# Substitutions in a minibinder against a Bacteroidota VOC family protein

The binder covered a patch of β-strands and neighbouring loops on its target, a VOC family protein from Bacteroidota. One strand offered backbone groups for hydrogen bonding, while a methionine, a phenylalanine, a histidine and a proline provided a surface for side-chain packing.

Target sequence: MAKTSYIPEGYNAVIPALAFKGADAAIKWYKNVFDAKEKMRFDNPDKTVAHAELTIGDDVIMLSEENPEFNKSPKTLKGNSVTLCMYVPDVDATIKKALDNNAKLIKPAEDQFYGDRSGRIEDPFGYLWIISTHVRDVSEEEMKKAMEEMAHEHA

Starting design, a 93-residue minibinder: SLALAQFFLEQMIGADSGNYSLSMQADEREYRAIAAITRRLFRKKTGSDASSSEEHVDADGTRIIELHARRLDVTISYSPEGVARVDTVHKPQ

The predicted pose of the binder on its target:
């Protein structure tokens, strides 16, 4: 007998809620660059986004136009303390598309000893993203060997 | 979620001015719930000042319900792609 989940179908246990200066533009950007799909959207009469939900894969993120009483965007804060980590099918293609659409490159994509190919960007709205593709499974034994080899390659 | 949809429906239909829009990817049950909630809220807001259409299907296959009152029109639609949408138009006196 199936039990009722405490999480509604299609939602995550933890959901990032991102504030933007220009949330409509952000939604378009994430749909274009991250292949996000629009799940829900509620607009104010002035057509700014009061609330939106996008899915990236099976995960939901929430977006809104900033409201100074509740939240502020990275642009207004002149900073951001959160980095979002995301897996995509092709990190190189995704980073290239992000850069073609006004993202800033923070760290180029590189193969990591633990089997991910990862890079880091800042999107045009001031949010930081580590973008990764899992390219192979690495055993504990192989990982230990790789770390030992890396330790000997320094100087 | 339907809980968040209901929250926003209450806000947009309860407002005294402004044109709001809600859209949501929805299955048949969710669309019917959105429509039922919207109709209930509309009747509460407008009372005897209201009329509604039966659900009809547009040329593009979109299912449409139109709710009309002196100060408020509401359109509920459900596209073949599964998008439920509610739009309000507040009219000045």
């Amino acid at each position: 007998m199936a039990k009722t989940s405490y999480i509604p179908e299609g939602y995550n246990a933890v959901i990032p809620a991102l504030a933007f200066k220009g949330a409509d533009a952000a939604i378009k950007w994430y749909k274009n660059v991250f292949d996000a799909k629009e799940k829900m959207r509620f607009d104010n009469p002035d057509k700014t986004v009061a609330h939106a939900e996008l899915t990236i894969g099976d995960d939901v993120i929430m977006l809104s136009e900033e409201n100074p009483e509740f939240n502020k965007s990275p642009k207004t804060l002149k900073g951001n303390s959160v980095t979002l980590c995301m897996y995509v099918p092709d990190v190189d293609a995704t980073i290239k598309k992000a850069l073609d659409n006004n993202a800033k490159l923070i760290k180029p994509a590189e193969d990591q000893f633990y089997g991910d190919r990862s890079g880091r960007i800042e999107d045009p709205f001031g949010y930081l993203w580590i973008i990764s593709t899992h390219v192979r499974d690495v055993s504990e034994e192989e990982m230990k060997k790789a770390m030992e080899e890396m330790a000997h390659e320094h100087a | 979620s339907l809980a968040l949809a209901q929250f926003f429906l209450e806000q947009m239909i309860g407002a005294d001015s402004g044109n709001y829009s809600l859209s949501m990817q929805a299955d048949e049950r969710e669309y019917r719930a959105i429509a039922a909630i919207t109709r209930r809220l509309f009747r509460k807001k407008t009372g005897s000042d209201a009329s509604s259409s039966e659900e009809h299907v547009d040329a593009d296959g979109t299912r449409i319900i139109e709710l009309h009152a002196r100060r408020l029109d509401v359109t509920i639609s459900y596209s073949p792609e599964g998008v439920a949408r509610v739009d309000t138009v507040h009219k000045p006196q």

All structures here were modelled, and every effect on binding is a prediction drawn from them, not a measurement.

At the start, the binder's first strand paired with the target through backbone hydrogen bonds, from Ser21, Ser23 and Gln25 to target Asp43, Arg41 and Lys39, respectively. Its first helix lay across target Met40, Phe42 and His51.

## Round 1

The substitutions p.Met12Phe and p.Gly18Trp came together. Met12, in the first helix, had rested on target Phe42, and loop residue Gly18 had grazed target Pro45. Predicted affinity fell, and the starting design remained the running best. The variant could not be placed reliably. Added bulk or lost glycine flexibility may have mattered, but neither change was isolated.

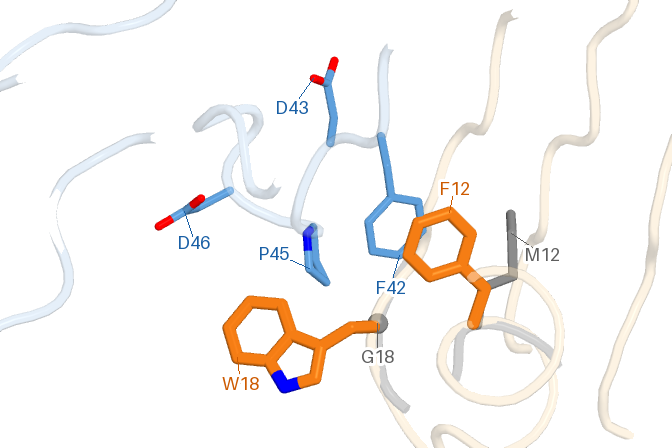
The p.Met12Phe and p.Gly18Trp variant laid onto the earlier pose, with old side chains gray, new ones orange, and target Phe42, Asp43, Pro45 and Asp46 blue. Each close-up shows one of several predicted models, with close polar atoms joined by dashes; the text goes by what most predictions agree on, which may be fewer bonds.

## Round 2

In the first strand, p.Leu22Glu replaced a leucine that had touched target Met40 and Phe42. The modelled interaction got much stronger, making this the running best. Glu22 kept the Phe42 contact, plausibly through its methylene groups, but no longer met Met40. These contacts did not explain the gain.

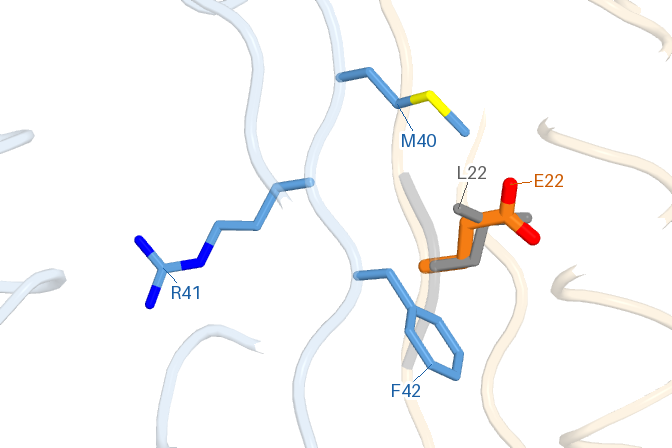
The p.Leu22Glu substitution beside target Met40, Arg41 and Phe42.

## Round 3

With p.Asp27Ser, a binder loop residue that had no persistent target contact lost its charge. Predicted binding was greatly reduced, so Asp27 stayed. Serine made no lasting contact either. The aspartate may have supported the loop's shape, though the interface offered no explanation.

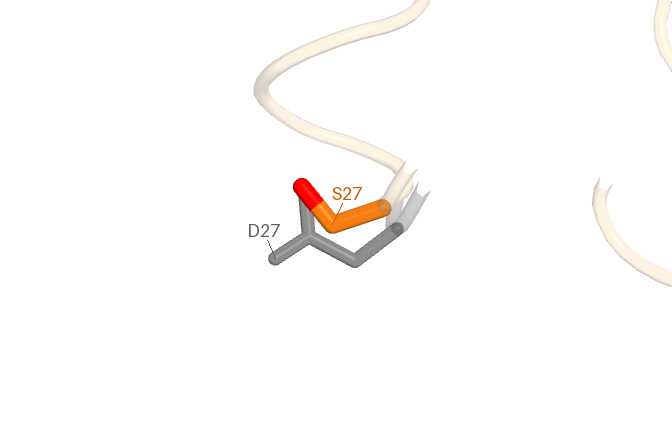
The p.Asp27Ser substitution, with no target residue near enough to draw.

## Round 4

This round combined p.Ser21Tyr and p.Glu22Met in the first strand. Ser21 had shared a backbone hydrogen bond with target Asp43, and Glu22 had lain against target Phe42. Predicted affinity was far lower, and both were dropped. No dependable binding arrangement emerged. Strand pairing may have been disturbed by either substitution or by both.

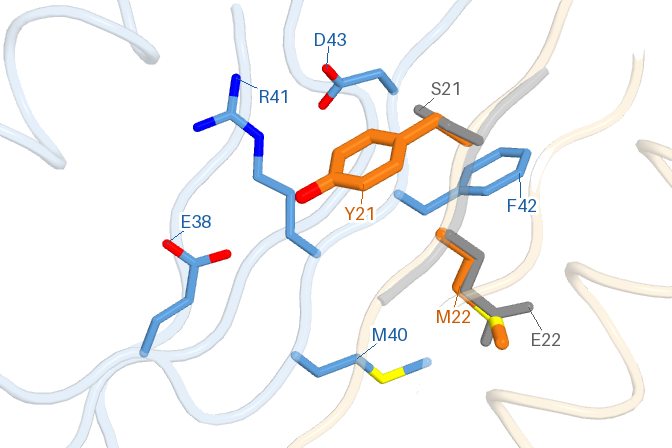
The p.Ser21Tyr and p.Glu22Met substitutions with target Glu38, Met40, Arg41, Phe42 and Asp43.

## Round 5

The strand glutamate touching target Phe42 became a shorter, neutral amide through p.Glu22Asn. Predicted affinity fell sharply, and Glu22 was retained. The modelled complex was uncertain. Asparagine generally suits β-strands poorly and has little nonpolar surface to offer a phenyl ring, either of which could have contributed.

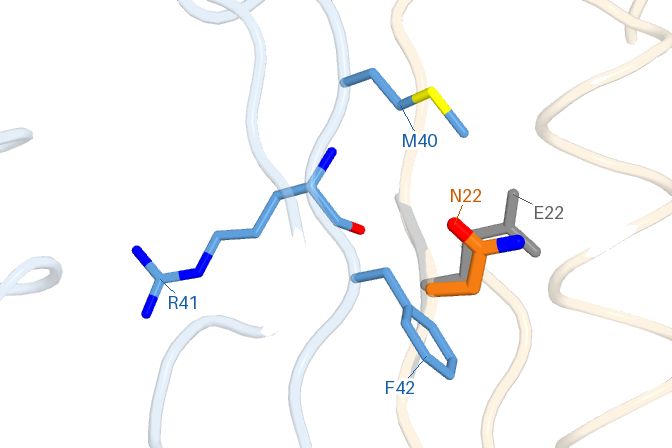
The p.Glu22Asn substitution near target Met40, Arg41 and Phe42.

## Round 6

Here p.Gln11Leu accompanied p.Asn19Asp. Gln11, in the first helix, had lacked a regular target contact, while loop residue Asn19 had brushed target Pro45 and Lys47. Predicted binding improved, and both joined Glu22 in the running best. Leu11 also lacked a regular contact, and Asp19 lightly touched target Asn44 and Pro45. Leucine may have steadied the helix, or aspartate may have complemented the charge of target Lys47, but their contributions were not separated.

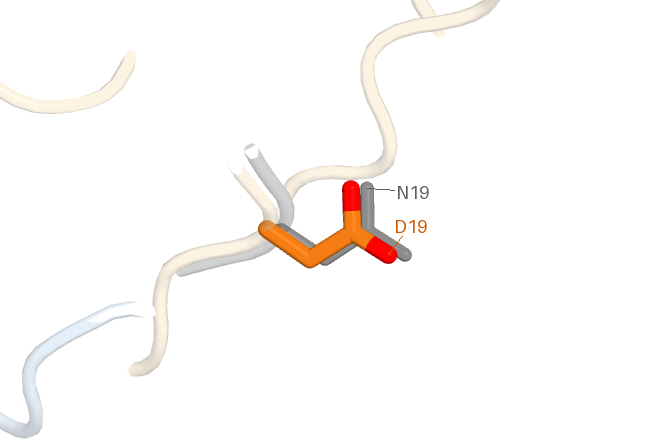
The p.Asn19Asp substitution, with no target residue within drawing range.

## Round 7

An aromatic ring entered the first strand with p.Glu22Tyr, where glutamate had contacted target Phe42. The modelled interaction became much weaker, and the running best stood. Tyr22 reached target Met40 as well as Phe42, but binder Leu4 lost its contact with Met40. The ring may have gained its place at the helix's expense.

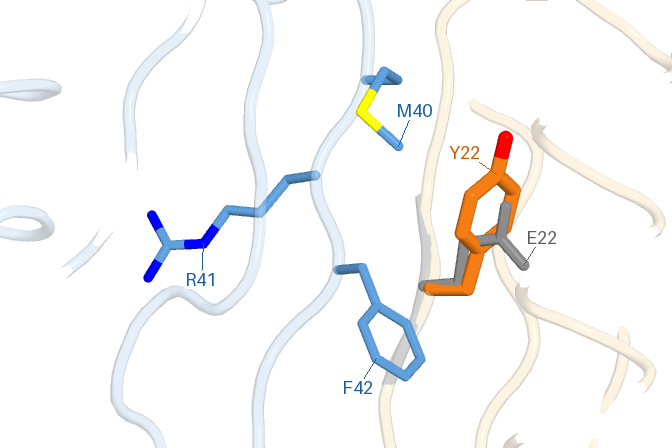
The p.Glu22Tyr substitution alongside target Met40, Arg41 and Phe42.

## Round 8

The substitution p.Ser23Thr added a methyl group to a strand residue whose backbone had bonded to that of target Arg41. Predicted affinity was much lower, so serine stayed. The binder's position could not be established. Threonine usually suits strands, which suggests a local problem, perhaps too little room for its branch.

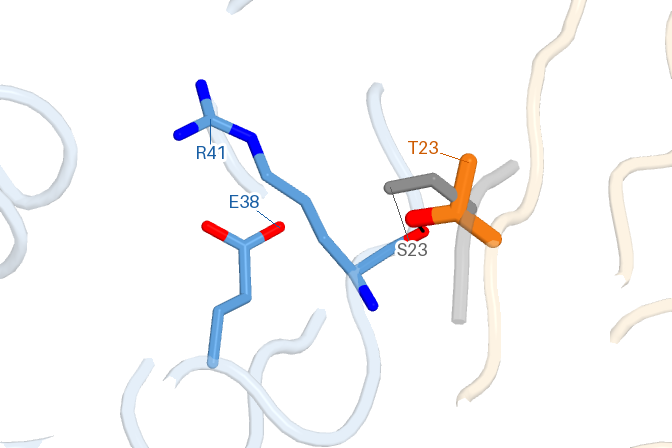
The p.Ser23Thr substitution with target Glu38 and Arg41.

## Round 9

In the loop before the first strand, p.Asp19Met replaced an aspartate that had skimmed target Asn44 and Pro45. A large fall in predicted affinity followed, and Asp19 was kept. Met19 only grazed Pro45. Such light contacts hardly explained the loss, although a short polar side chain may better suit this loop.

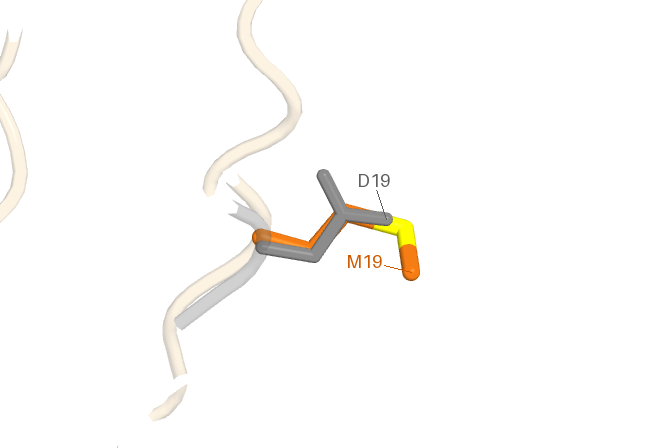
The p.Asp19Met substitution, with no target residue close enough to show.

## Round 10

Strand residue Tyr20, which had lain against target Phe42 and Pro45, was shortened by p.Tyr20Val. Predicted binding was severely reduced, and the variant was set aside. It had no reliable placement. Valine was probably too small to span the target's phenylalanine and proline as the tyrosine ring had.

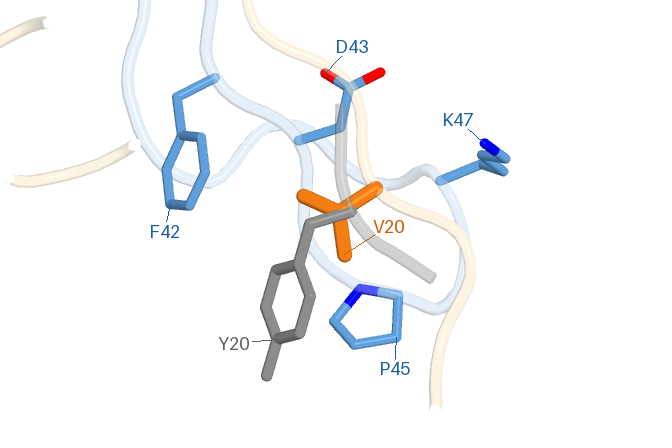
The p.Tyr20Val substitution beside target Phe42, Asp43, Pro45 and Lys47.

## Round 11

In the first helix, p.Leu4Thr changed a leucine that touched target Met40 and His51 in the running best. Predicted affinity was lower, and Leu4 stayed. Thr4 kept Met40 but not His51, and binder Met24 also lost its contact with target Met40. Threonine, being shorter, more polar and less suited to helices, probably loosened this cluster.

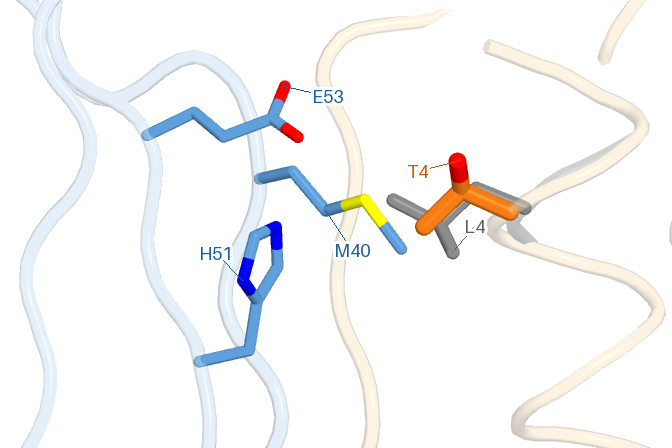
The p.Leu4Thr substitution with target Met40, His51 and Glu53.

## Round 12

The substitution p.Phe8Met exchanged a ring in the first helix for a flexible chain. Phe8 had nestled against target Met40, Phe42 and His51. The modelled interaction got far weaker, and phenylalanine was retained. No trustworthy pose was found. Methionine is also hydrophobic, so the ring's broad, rigid shape probably mattered.

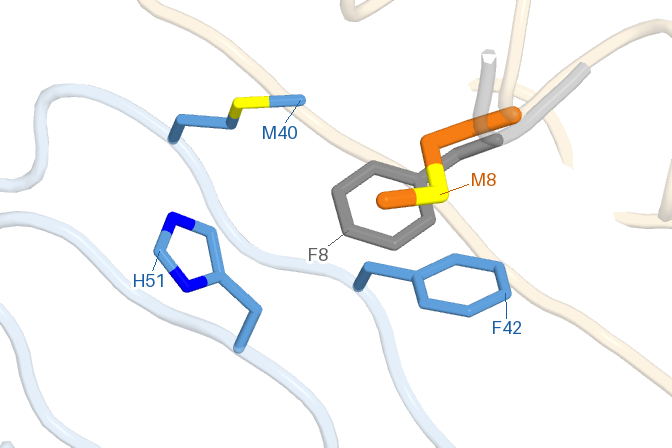
The p.Phe8Met substitution near target Met40, Phe42 and His51.

## Round 13

This round paired p.Leu4Tyr with p.Ser23Glu. Helix residue Leu4 had contacted target Met40 and His51, and strand residue Ser23 had shared a backbone hydrogen bond with target Arg41. Predicted affinity fell steeply, and neither was carried forward. The binder's placement was uncertain. Both side chains grew, so crowding was possible at either site.

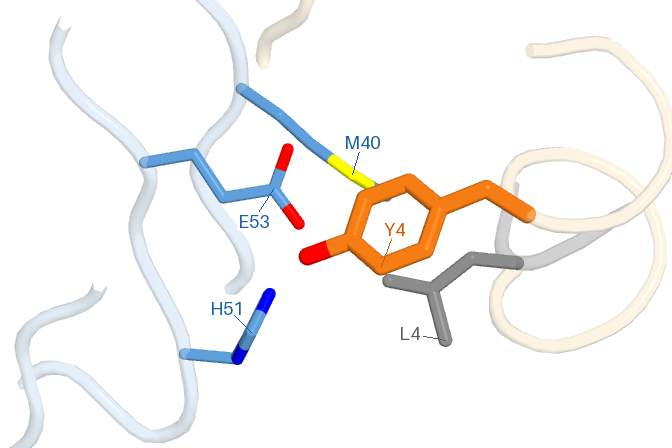
The p.Leu4Tyr substitution, with the variant laid onto the earlier pose beside target Met40, His51 and Glu53.

## Round 14

The substitution p.Glu22Asn recurred at the strand position touching target Phe42, now with Leu11 and Asp19 in the binder. Predicted binding was greatly reduced, leaving the running best in place. As in round 5, no reliable complex emerged, consistent with asparagine suiting this strand poorly in both backgrounds.

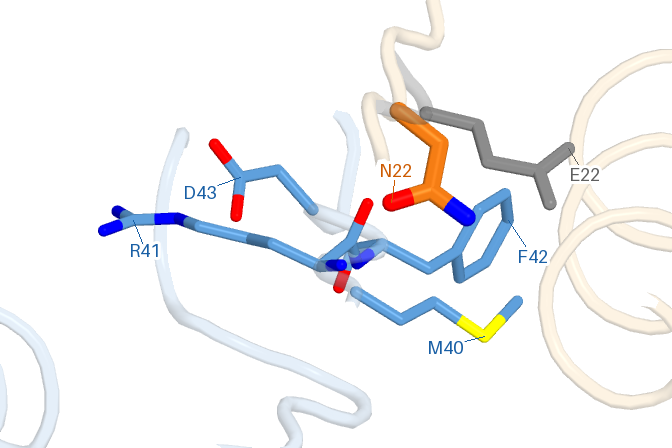
The p.Glu22Asn variant laid onto the earlier pose, with target Met40, Arg41, Phe42 and Asp43.

## Round 15

Here p.Leu4Tyr came alone, replacing the helix leucine that had met target Met40 and His51. The modelled interaction got weaker, so Leu4 remained. Tyr4 contacted target Tyr11, Met40 and Met62, but not His51. Like threonine, it had given up the histidine contact, hinting that leucine fitted this spot better. The larger loss in round 13 suggested that p.Ser23Glu had carried its own cost.

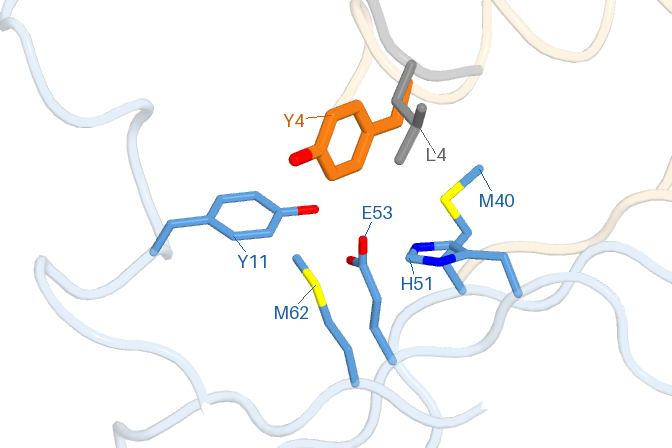
The p.Leu4Tyr substitution among target Tyr11, Met40, His51, Glu53 and Met62.

## Round 16

The substitutions p.Ser1Glu and p.Leu11Phe were made together. Ser1, at the binder's N-terminus, had formed a backbone hydrogen bond with target Tyr11, while helix residue Leu11 had made no sustained target contact. Predicted affinity fell, and both were discarded. Glu1 lost the bond and merely brushed target Glu9, while Phe11 settled against target Phe42. The missing bond or repulsion between the glutamates may have been responsible, but a cost from Phe11 could not be excluded.

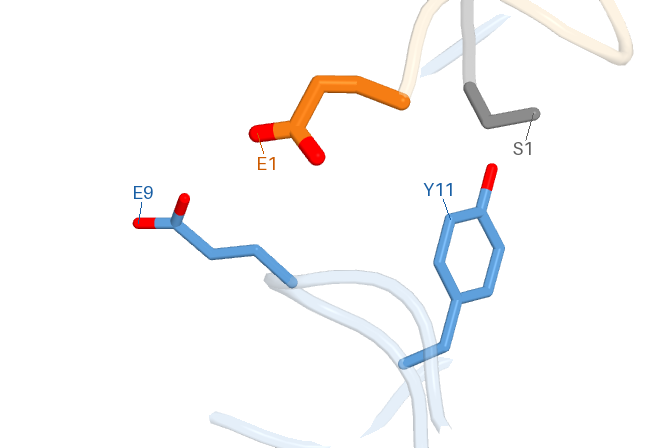
The p.Ser1Glu substitution with target Glu9 and Tyr11.

## Round 17

With p.Glu22Leu, the strand residue resting on target Phe42 returned to its starting identity. Predicted affinity rose, and this became the running best. Leu22 touched Phe42, as glutamate had. Leucine is a natural partner for a phenyl ring, but that alone could not be the reason, since round 2 had strongly favored glutamate. The preference apparently depended on binder Leu11, Asp19 or both, and the contacts at position 22 did not explain the reversal.

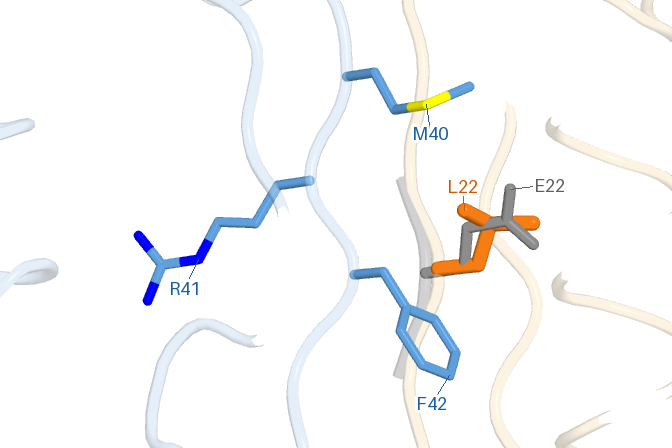
The p.Glu22Leu substitution beside target Met40, Arg41 and Phe42.

## Round 18

A hydroxyl was added by p.Ala50Ser to a binder loop residue with no consistent target contact. Predicted binding was essentially unchanged, and the running best kept Ala50. Ser50 likewise had no regular partner on the target, which probably explains the indifference.

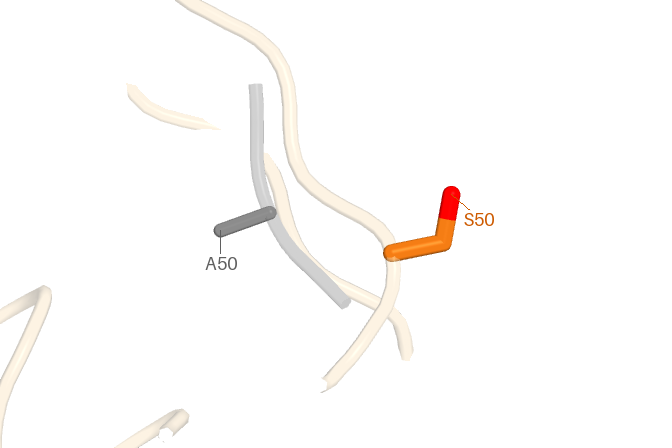
The p.Ala50Ser substitution, with the old binder laid onto the new pose and no target residue near enough to draw.

## The overall best design

The best design came from round 17 and differed from the start only by p.Gln11Leu and p.Asn19Asp. Its predicted affinity was far higher than the starting design's, and its interface was modelled with confidence. In this complex, binder Leu11 also rested against target Phe42.

Final sequence: SLALAQFFLELMIGADSGDYSLSMQADEREYRAIAAITRRLFRKKTGSDASSSEEHVDADGTRIIELHARRLDVTISYSPEGVARVDTVHKPQ

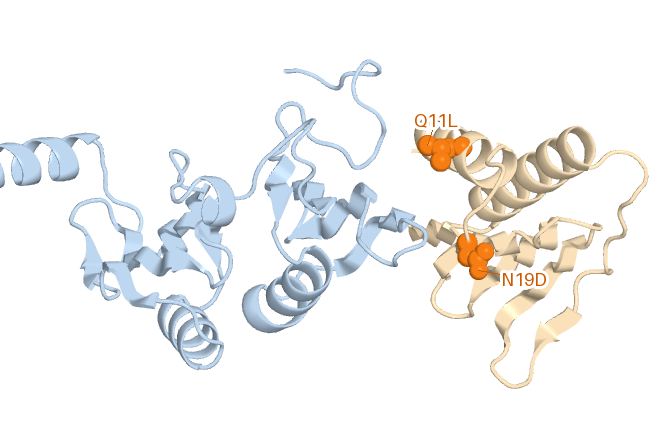
The whole final complex, with the target pale blue, the binder pale orange, and side chains differing from the start as orange spheres.

## What this target wants from a binder

The predictions favor a strand that pairs with the backbone of target Lys39, Arg41 and Asp43, using binder Gln25, Ser23 and Ser21. Serine was preferred at position 23, even over threonine. Binder Ser1 added a backbone hydrogen bond to target Tyr11.

Beside that strand, they favor well-fitted hydrophobic side chains. The binder needed its aromatic rings at Phe8, over target Met40, Phe42 and His51, and at Tyr20, against target Phe42 and Pro45. Leucine suited binder position 4, next to target Met40 and His51. Binder Met24 also covered Met40, while Leu11, Met12 and Leu22 gathered around Phe42. Position 22 favored glutamate in the starting background but leucine once Leu11 and Asp19 were present.

The predictions argue against asparagine or tyrosine at binder position 22, threonine or tyrosine at position 4, and smaller nonaromatic residues at positions 8 and 20. They also favor keeping the binder's loop aspartates, Asp19 and Asp27, whose replacement was costly despite little or no contact with the target.